The target is a bacterial carrier domain-containing protein, or possibly one domain of it: MNSDGSAAPISALNRDQIRELLTQVLAAQGKDLPAGESAELAAIGFRSLDFSELALRVEDEIGRELNFDAPGLRTIRTVGDVLDFLTELQDPA

The starting minibinder has 86 residues: MSEEEFLEKVEDPKAKEIILYLVKKGYSREEAIRLFKRLMRFFFKLAKQDPELAKELFNDFMEVFEEEEYSEPVETLEEYKKEIFN

Backbone model:
């Protein structure tokens, strides 16, 4: 009967919220985030530092660590790919 | 290699540079150290899955600080204060 012991929903950021964090991370580095999701991360100058900061901000917002999978990281090329990746990592299964 | 041995190898001048960067972004010194440790845990966890990717991403991470040294004009404390307090 107590199967929903964590009565509060698991905190998760939706795609728009992750995009807002990405905007902030890039702005802090003097970089602009183009409109849409098709832009290539390399063309924006998105580096490992930017990804790391984005991931940490997501973890802070949801209050838990994400378990990144290396194969998924290797396929990331565009803004949409980053948003998809971080969205999917928050899903419990 | 233990997690503690990995962290010790990063606790040289490069580690201080990363922590100082976080402080300049507005984190307290205590929080900057905690964030640094979380960053190193991220790279350590990734290295267990794909050591080559982890090395590539970590090297790219460290290179940004070298590039920002050139492109960012915070070369002296006095210039930094002028930009903050105008």
């Amino acid at each position: 009967m107590n199967s929903d012991g964590s009565a509060a929903p698991i905190s998760a950021l939706n795609r728009d919220q992750i995009r807002e964090l990405l905007t902030q991370v890039l702005a802090a580095q003097g970089k602009d985030l183009p409109a849409g999701e098709s832009a290539e991360l390399a063309a924006i100058g998105f580096r490992s530092l930017d990804f790391s900061e984005l991931a940490l901000r997501v973890e802070d917002e949801i209050g838990r660590e994400l378990n990144f999978d290396a194969p998924g990281l290797r396929t990331i090329r565009t803004v949409g790919d980053v948003l998809d990746f971080l969205t999917e990592l928050q899903d419990p299964a | 290699m233990s997690e503690e041995e990995f962290l010790e190898k990063v606790e040289d001048p490069k580690a201080k540079e990363i922590i100082l960067y976080l402080v300049k972004k507005g984190y307290s010194r205590e929080e900057a150290i905690r964030l640094f440790k979380r960053l190193m845990r991220f790279f350590f966890k990734l290295a267990k899955q794909d050591p080559e990717l982890a090395k590539e991403l970590f090297n790219d991470f460290m290179e940004v600080f070298e590039e920002e040294e050139y492109s960012e004009p915070v070369e002296t404390l006095e210039e930094y204060k002028k930009e903050i307090f105008n």

The site is a hydrophobic patch with a charged rim. Target Leu49, Phe51, Leu56, Phe68 and Leu73 supply the nonpolar surface, bordered by Arg47, Arg74, Glu59, Asp60 and Glu65. The binder's third helix lies across target Leu56 and the loop around Phe68, while its fourth helix meets target Arg47 and Ser48. All structures and effects on binding described here are computed, and none is measured. Each mutant is compared with the parent sequence, meaning the best design up to that point.

In the presence of p.Phe42Leu, predicted binding to the target is enhanced. Binder Phe42, in the third helix, rests against target Phe51 and Phe68, and leucine keeps only the Phe68 contact in this model. The gain therefore does not come from extra packing partners. A smaller aliphatic side chain may simply fit beside the target's rings more easily. The edit is carried forward.

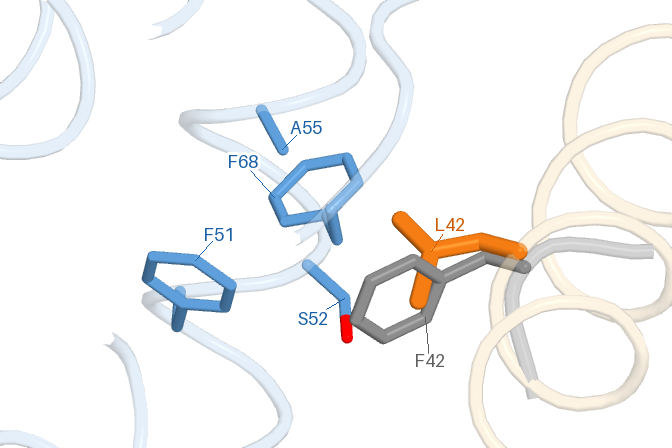
The p.Phe42Leu edit, with the old side chain in gray, the new one in orange, and target Phe51, Ser52, Ala55 and Phe68 in blue. In every panel, a dashed line is a polar contact in that particular model; a bond that most other predictions lack is treated as absent in the text.

Modeling suggests that, with p.Leu39Ala and p.Lys45Gln in the third helix, the binder gains affinity. Alanine gives up the packing of Leu39 against target Ser52 and Leu56, and only grazes the serine. Glutamine trades the lysine's salt bridge to target Glu65 for hydrogen bonds to Asn67 and the backbone of Phe68, while binder Tyr27 gains a hydrogen bond to target Glu53. An amide plausibly suits the exposed backbone of this loop, but neither edit can be credited alone. Both are kept.

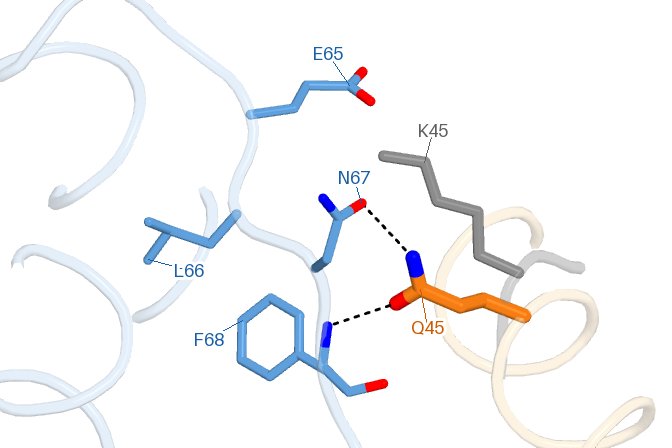
The p.Lys45Gln edit beside target Glu65, Leu66, Asn67 and Phe68.

Judged against the parent sequence, the p.Asp60Tyr mutant's predicted hold on the target is far looser. Binder Asp60, in the fourth helix, forms a salt bridge with target Arg47 and accepts a hydrogen bond from the backbone of Ser48. With tyrosine, the binder cannot be placed reliably on the target. A bulky neutral ring presumably cannot stand in for a compact carboxylate, and the aspartate stays.

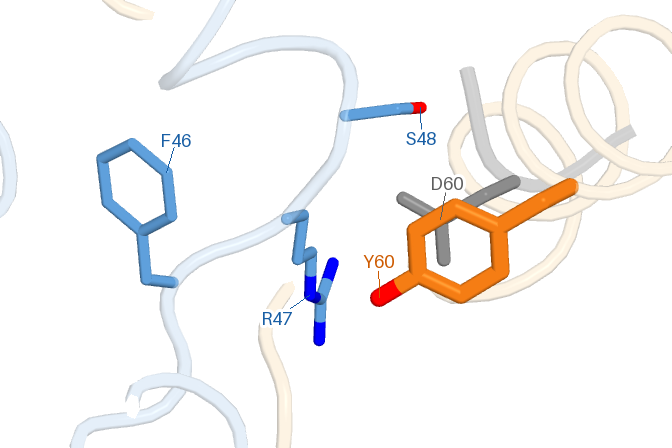
The p.Asp60Tyr edit with target Phe46, Arg47 and Ser48.

By the calculation, p.Leu42Met appears to be neutral. Binder Leu42 touches target Phe51 and Phe68 in the parent sequence, whereas methionine touches Ser52 and Phe68. Nearby, binder Gln49 exchanges its hydrogen bonds to the target loop's backbone for one to Asp69. Nonpolar side chains of similar volume seem to serve about equally here, and leucine is retained.

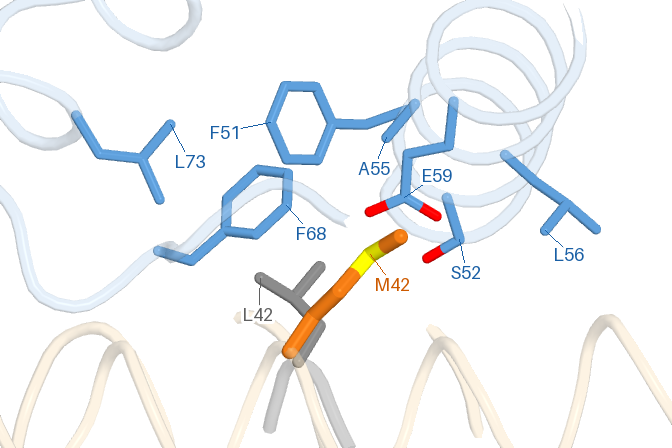
The p.Leu42Met edit among target residues including Phe51, Ser52, Phe68 and Leu73.

The model indicates that p.Arg38Met strengthens the interface. Binder Arg38, in the third helix, lies along target Leu56 and pairs with Glu59. Methionine still touches both and also reaches Ala55 and Phe68, while binder Arg41 takes up the salt bridge to Glu59 and hydrogen-bonds to the backbone of target Leu66. The likely explanation is that position 38 faces a largely nonpolar surface and its neighbor is better placed to supply the charge. Met38 joins the parent sequence.

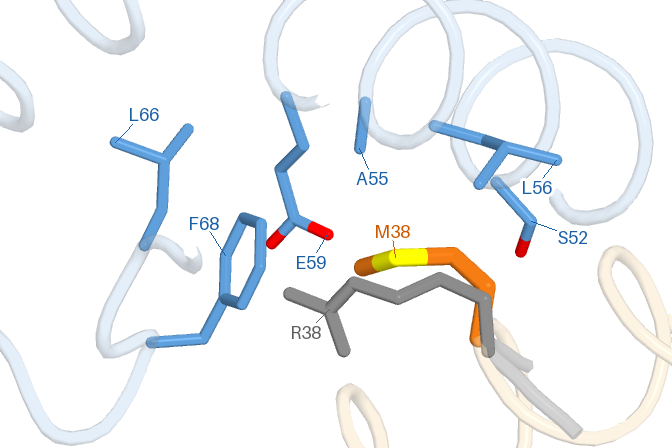
The p.Arg38Met edit facing target Ala55, Leu56, Glu59 and Phe68.

With p.Asp60Ala present, computed binding is greatly diminished. Alanine makes no lasting contact with the target, so the salt bridge to Arg47 and the hydrogen bond to the Ser48 backbone both disappear. Since a small residue fares badly just as tyrosine does, the missing carboxylate is a better explanation than crowding alone. The edit is dropped.

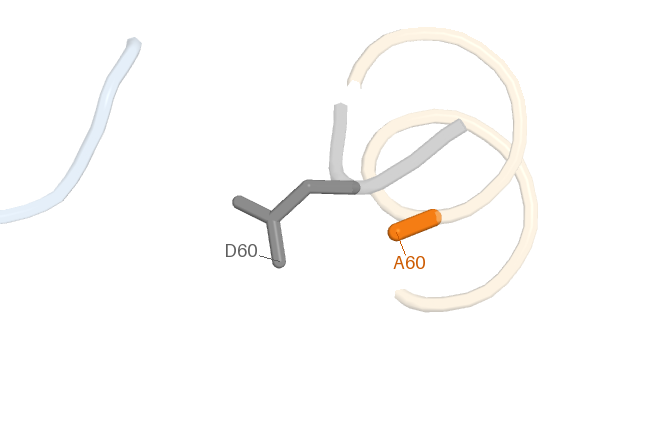
The p.Asp60Ala edit, with the old binder laid onto the new pose and no target residue near enough to draw.

Modeling suggests that, upon p.Arg34Leu and p.Asp60Leu, the binder loses much of its affinity. Binder Arg34, in the third helix, normally leans on target Leu56 and pairs with the target's own Asp60, while binder Asp60 engages target Arg47 and Ser48. The mutant removes both charges and yields no trustworthy arrangement of the complex. The other substitutions at binder position 60 suggest that this edit could account for the loss, leaving the effect of Leu34 unknown. Neither is kept.

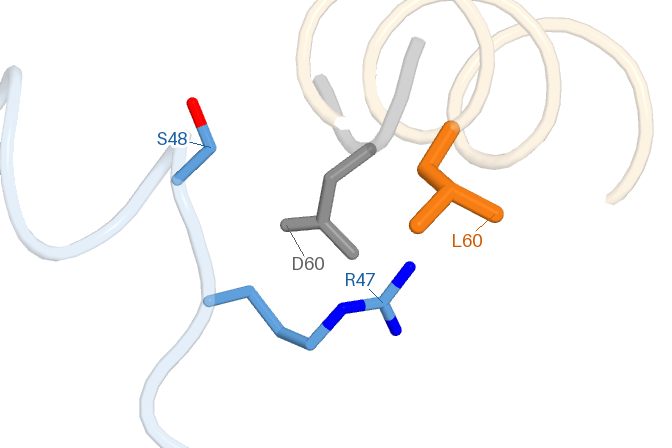
The p.Asp60Leu edit near target Arg47 and Ser48, with the mutant laid onto the earlier design's pose.

Compared with the parent sequence, a mutant combining p.Tyr27His, p.Met38Phe and p.Glu63Gln has a predicted hold that is about equally firm. In a binder loop, His27 preserves the hydrogen bond to target Glu53 but loses the one to Gln29. Phe38 covers the same target residues as methionine and adds Ser52. In the fourth helix, Gln63 forfeits the salt bridge to target Arg47. Gains and losses may cancel, or each may be small, and the parent sequence stands.

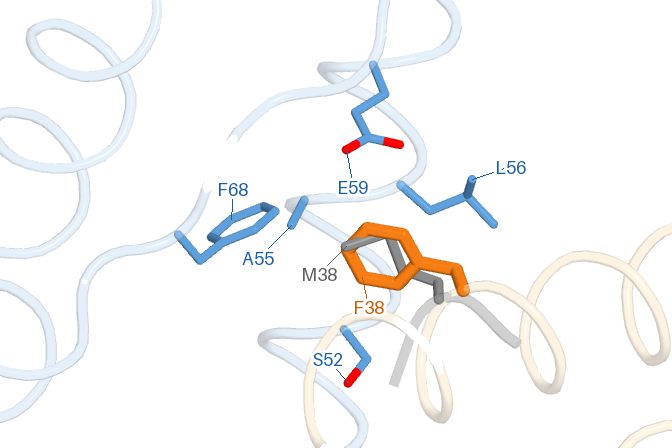
The p.Met38Phe edit with target Ser52, Ala55, Leu56, Glu59 and Phe68.

In the computation, p.Arg34Lys appears to have little effect on binding. Lysine reproduces both the arginine's packing against target Leu56 and its salt bridge with target Asp60. Either long, positively charged side chain seems adequate at this edge of the site. Arg34 remains.

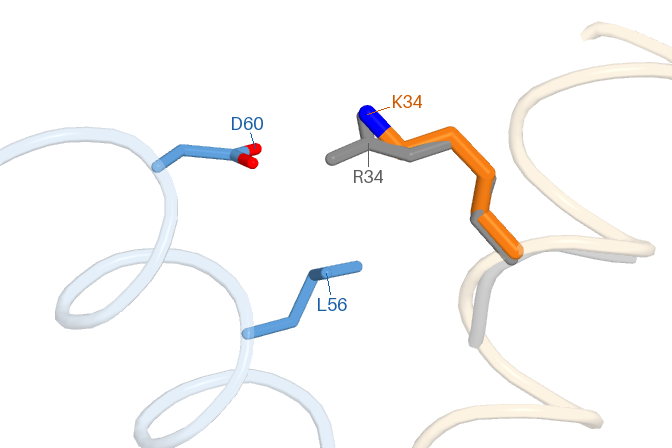
The p.Arg34Lys edit beside target Leu56 and Asp60.

According to the model, p.Glu3Leu leaves the interface intact. This position is in the binder's first helix, and neither side chain makes a persistent target contact in this comparison, which fits the lack of effect. The edit is not adopted.

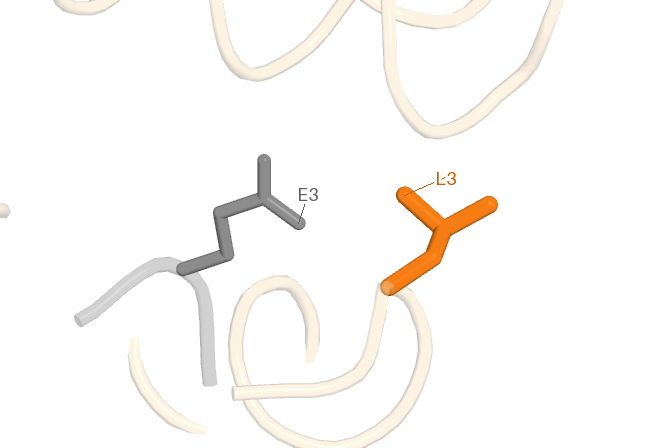
The p.Glu3Leu edit, with the old binder superposed on the new pose and no target residue within drawing range.

In the presence of p.Gln45Met and p.Leu57Lys, predicted binding is sharply diminished. Met45 lies against target Phe68 and Leu73 but cannot make the glutamine's hydrogen bond to the Phe68 backbone. In the fourth helix, Lys57 keeps a main-chain hydrogen bond to target Ser48 but loses the leucine's packing there. The cost could come from the missing amide, from a new positive charge in the vicinity of target Arg47, or from both. The edits are discarded.

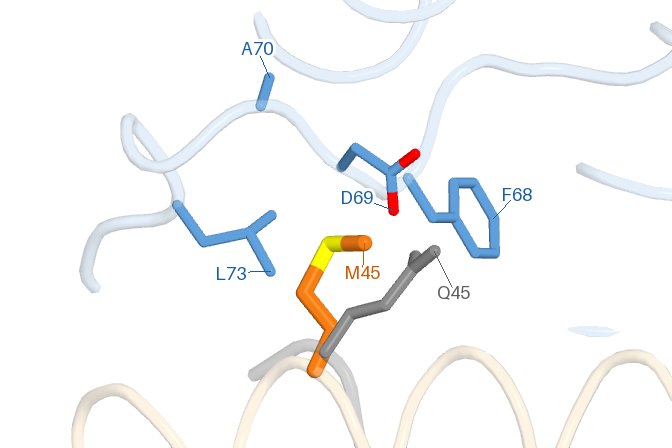
The p.Gln45Met edit with target Phe68, Asp69, Ala70 and Leu73, the old binder laid onto the new pose.

Modeling suggests that the binder retains its affinity upon p.Gln49Lys. At the end of the third helix, both side chains rest on target Asp69 and Ala70, and lysine replaces a hydrogen bond to Asp69 with a salt bridge. Ion pairs at a rim often bring little net benefit because water competes for both partners, which may be the case here. Gln49 stays.

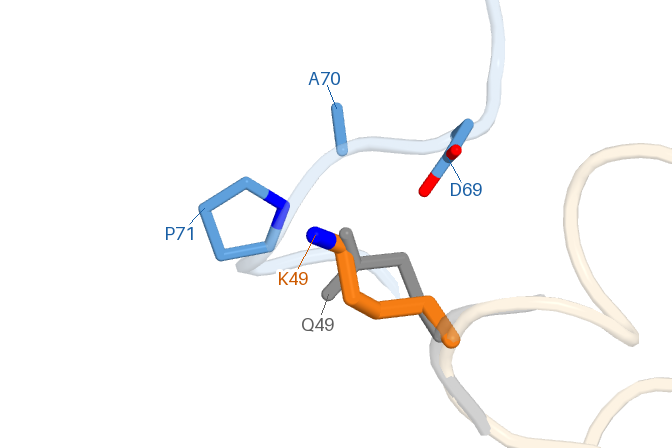
The p.Gln49Lys edit next to target Asp69, Ala70 and Pro71.

Judged against the parent sequence, the p.Phe43His mutant's computed hold is looser. Binder Phe43, in the third helix, only brushes target Ser48 and Ser52, and histidine has no stable contact. Binder Gln45 also loses its hydrogen bond to the target Phe68 backbone. The direct contacts of position 43 explain little, so the phenyl ring may instead support the packing of the binder's helices. Phenylalanine is retained.

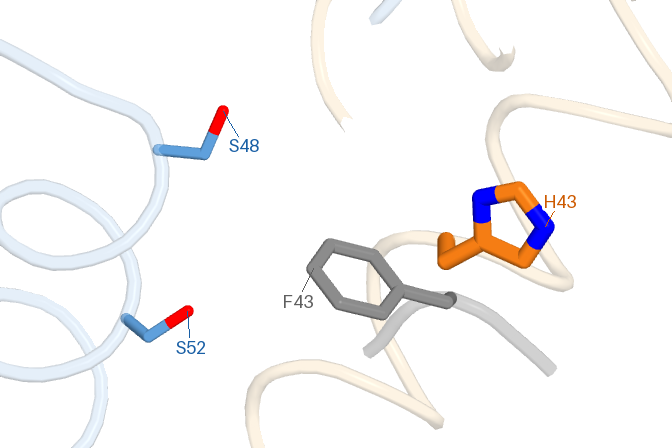
The p.Phe43His edit near target Ser48 and Ser52.

By the calculation, p.Leu42Val appears to compromise binding. Valine still touches target Phe51 and Phe68 and even adds Leu73, but the hydrogen bond from binder Gln45 to the Phe68 backbone is lost. Valine is shorter than leucine or methionine, and its beta branching is less comfortable in a helix, so it may alter how the third helix settles against the loop. Leu42 remains.

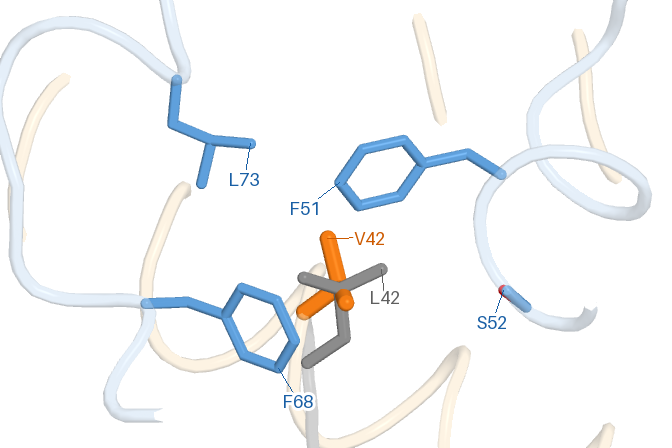
The p.Leu42Val edit among target Phe51, Ser52, Phe68 and Leu73.

The model indicates that p.Arg41Met greatly weakens the interface. From the third helix, binder Arg41 pairs with target Glu59, lies against Glu65 and donates a hydrogen bond to the Leu66 backbone. Methionine touches only Phe68, and the binder shifts on the target, with its Met38 leaving target Leu56. The substitution that helps at position 38 thus harms here, probably because these polar contacts keep the helix in register. The edit is dropped.

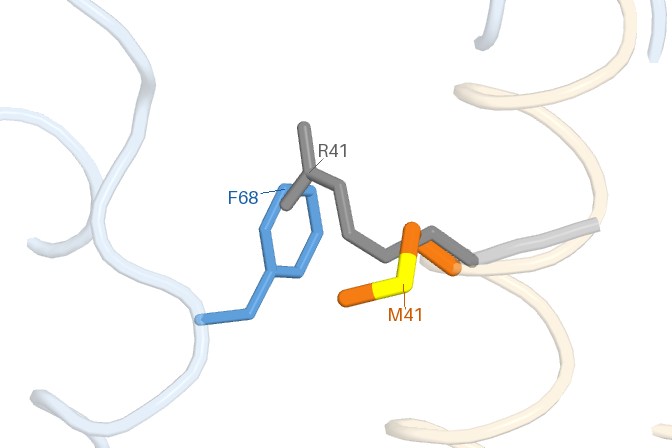
The p.Arg41Met edit and target Phe68, with the old binder laid onto the new pose.

With p.Glu31Asp, p.Pro73Ala and p.Tyr80Phe together, predicted binding is greatly enhanced. Binder position 31 is in the third helix and positions 73 and 80 are in the fifth, and none has a sustained target contact before or after. Elsewhere, binder Gln49 gains packing against target Pro71, hydrogen bonds to target Gln29 and Asp69 are lost, and binder Glu3 approaches the like-charged target Glu65. These contacts do not explain the gain. An effect on the binder's own fold is possible, since alanine generally suits a helix better than proline, but no edit is isolated. All three are kept.

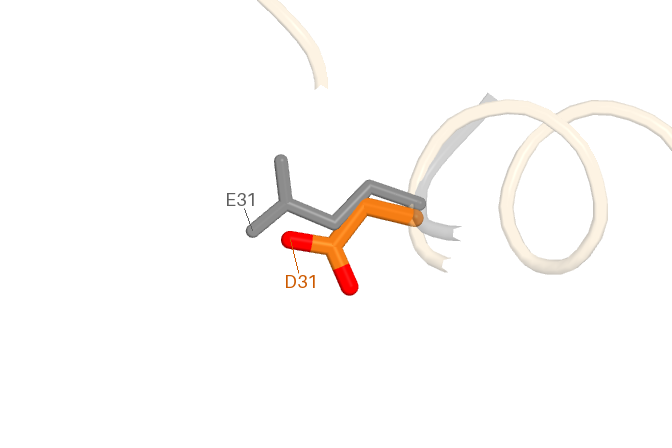
The p.Glu31Asp edit, with no target residue close enough to be shown.

The best design carries p.Glu31Asp, p.Arg38Met, p.Leu39Ala, p.Phe42Leu, p.Lys45Gln, p.Pro73Ala and p.Tyr80Phe. Its interface is modeled with confidence, and it is predicted to bind far better than the starting design.

Its sequence is: MSEEEFLEKVEDPKAKEIILYLVKKGYSREDAIRLFKMAMRLFFQLAKQDPELAKELFNDFMEVFEEEEYSEAVETLEEFKKEIFN

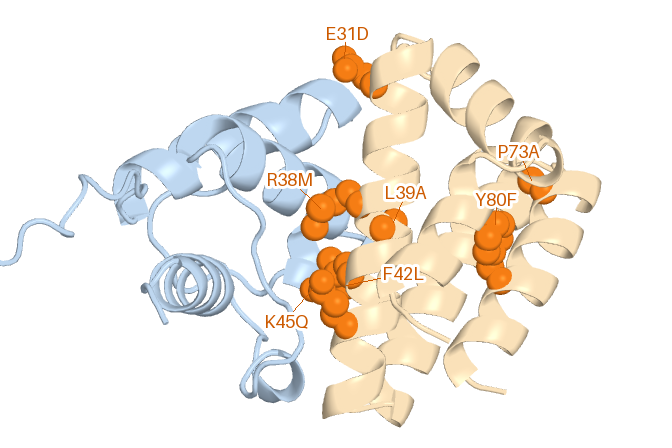
The whole final complex, with the target in pale blue, the binder in pale orange and side chains that differ from the start as orange spheres.

For this target, the predictions favor a nonpolar center held between two charged anchors. One anchor is binder Asp60, which engages target Arg47 and the Ser48 backbone. The other is binder Arg41, which engages target Glu59, Glu65 and the Leu66 backbone. Between them, binder position 38 does best with a sizable hydrophobic residue such as methionine over target Ala55, Leu56 and Phe68. Position 42, also on target Phe68, prefers leucine or methionine to phenylalanine or valine. Glutamine at binder position 45 and leucine at 57 are worth preserving, although the evidence comes from paired edits. The rim is more permissive, accepting lysine at binder position 34 or 49.

The predictions argue against replacing either anchor with an uncharged, hydrophobic side chain, and against exchanging binder Phe43 for histidine despite its marginal contact. They also favor keeping binder Asp31, Ala73 and Phe80 as a set, even though these residues make no lasting contact with the target.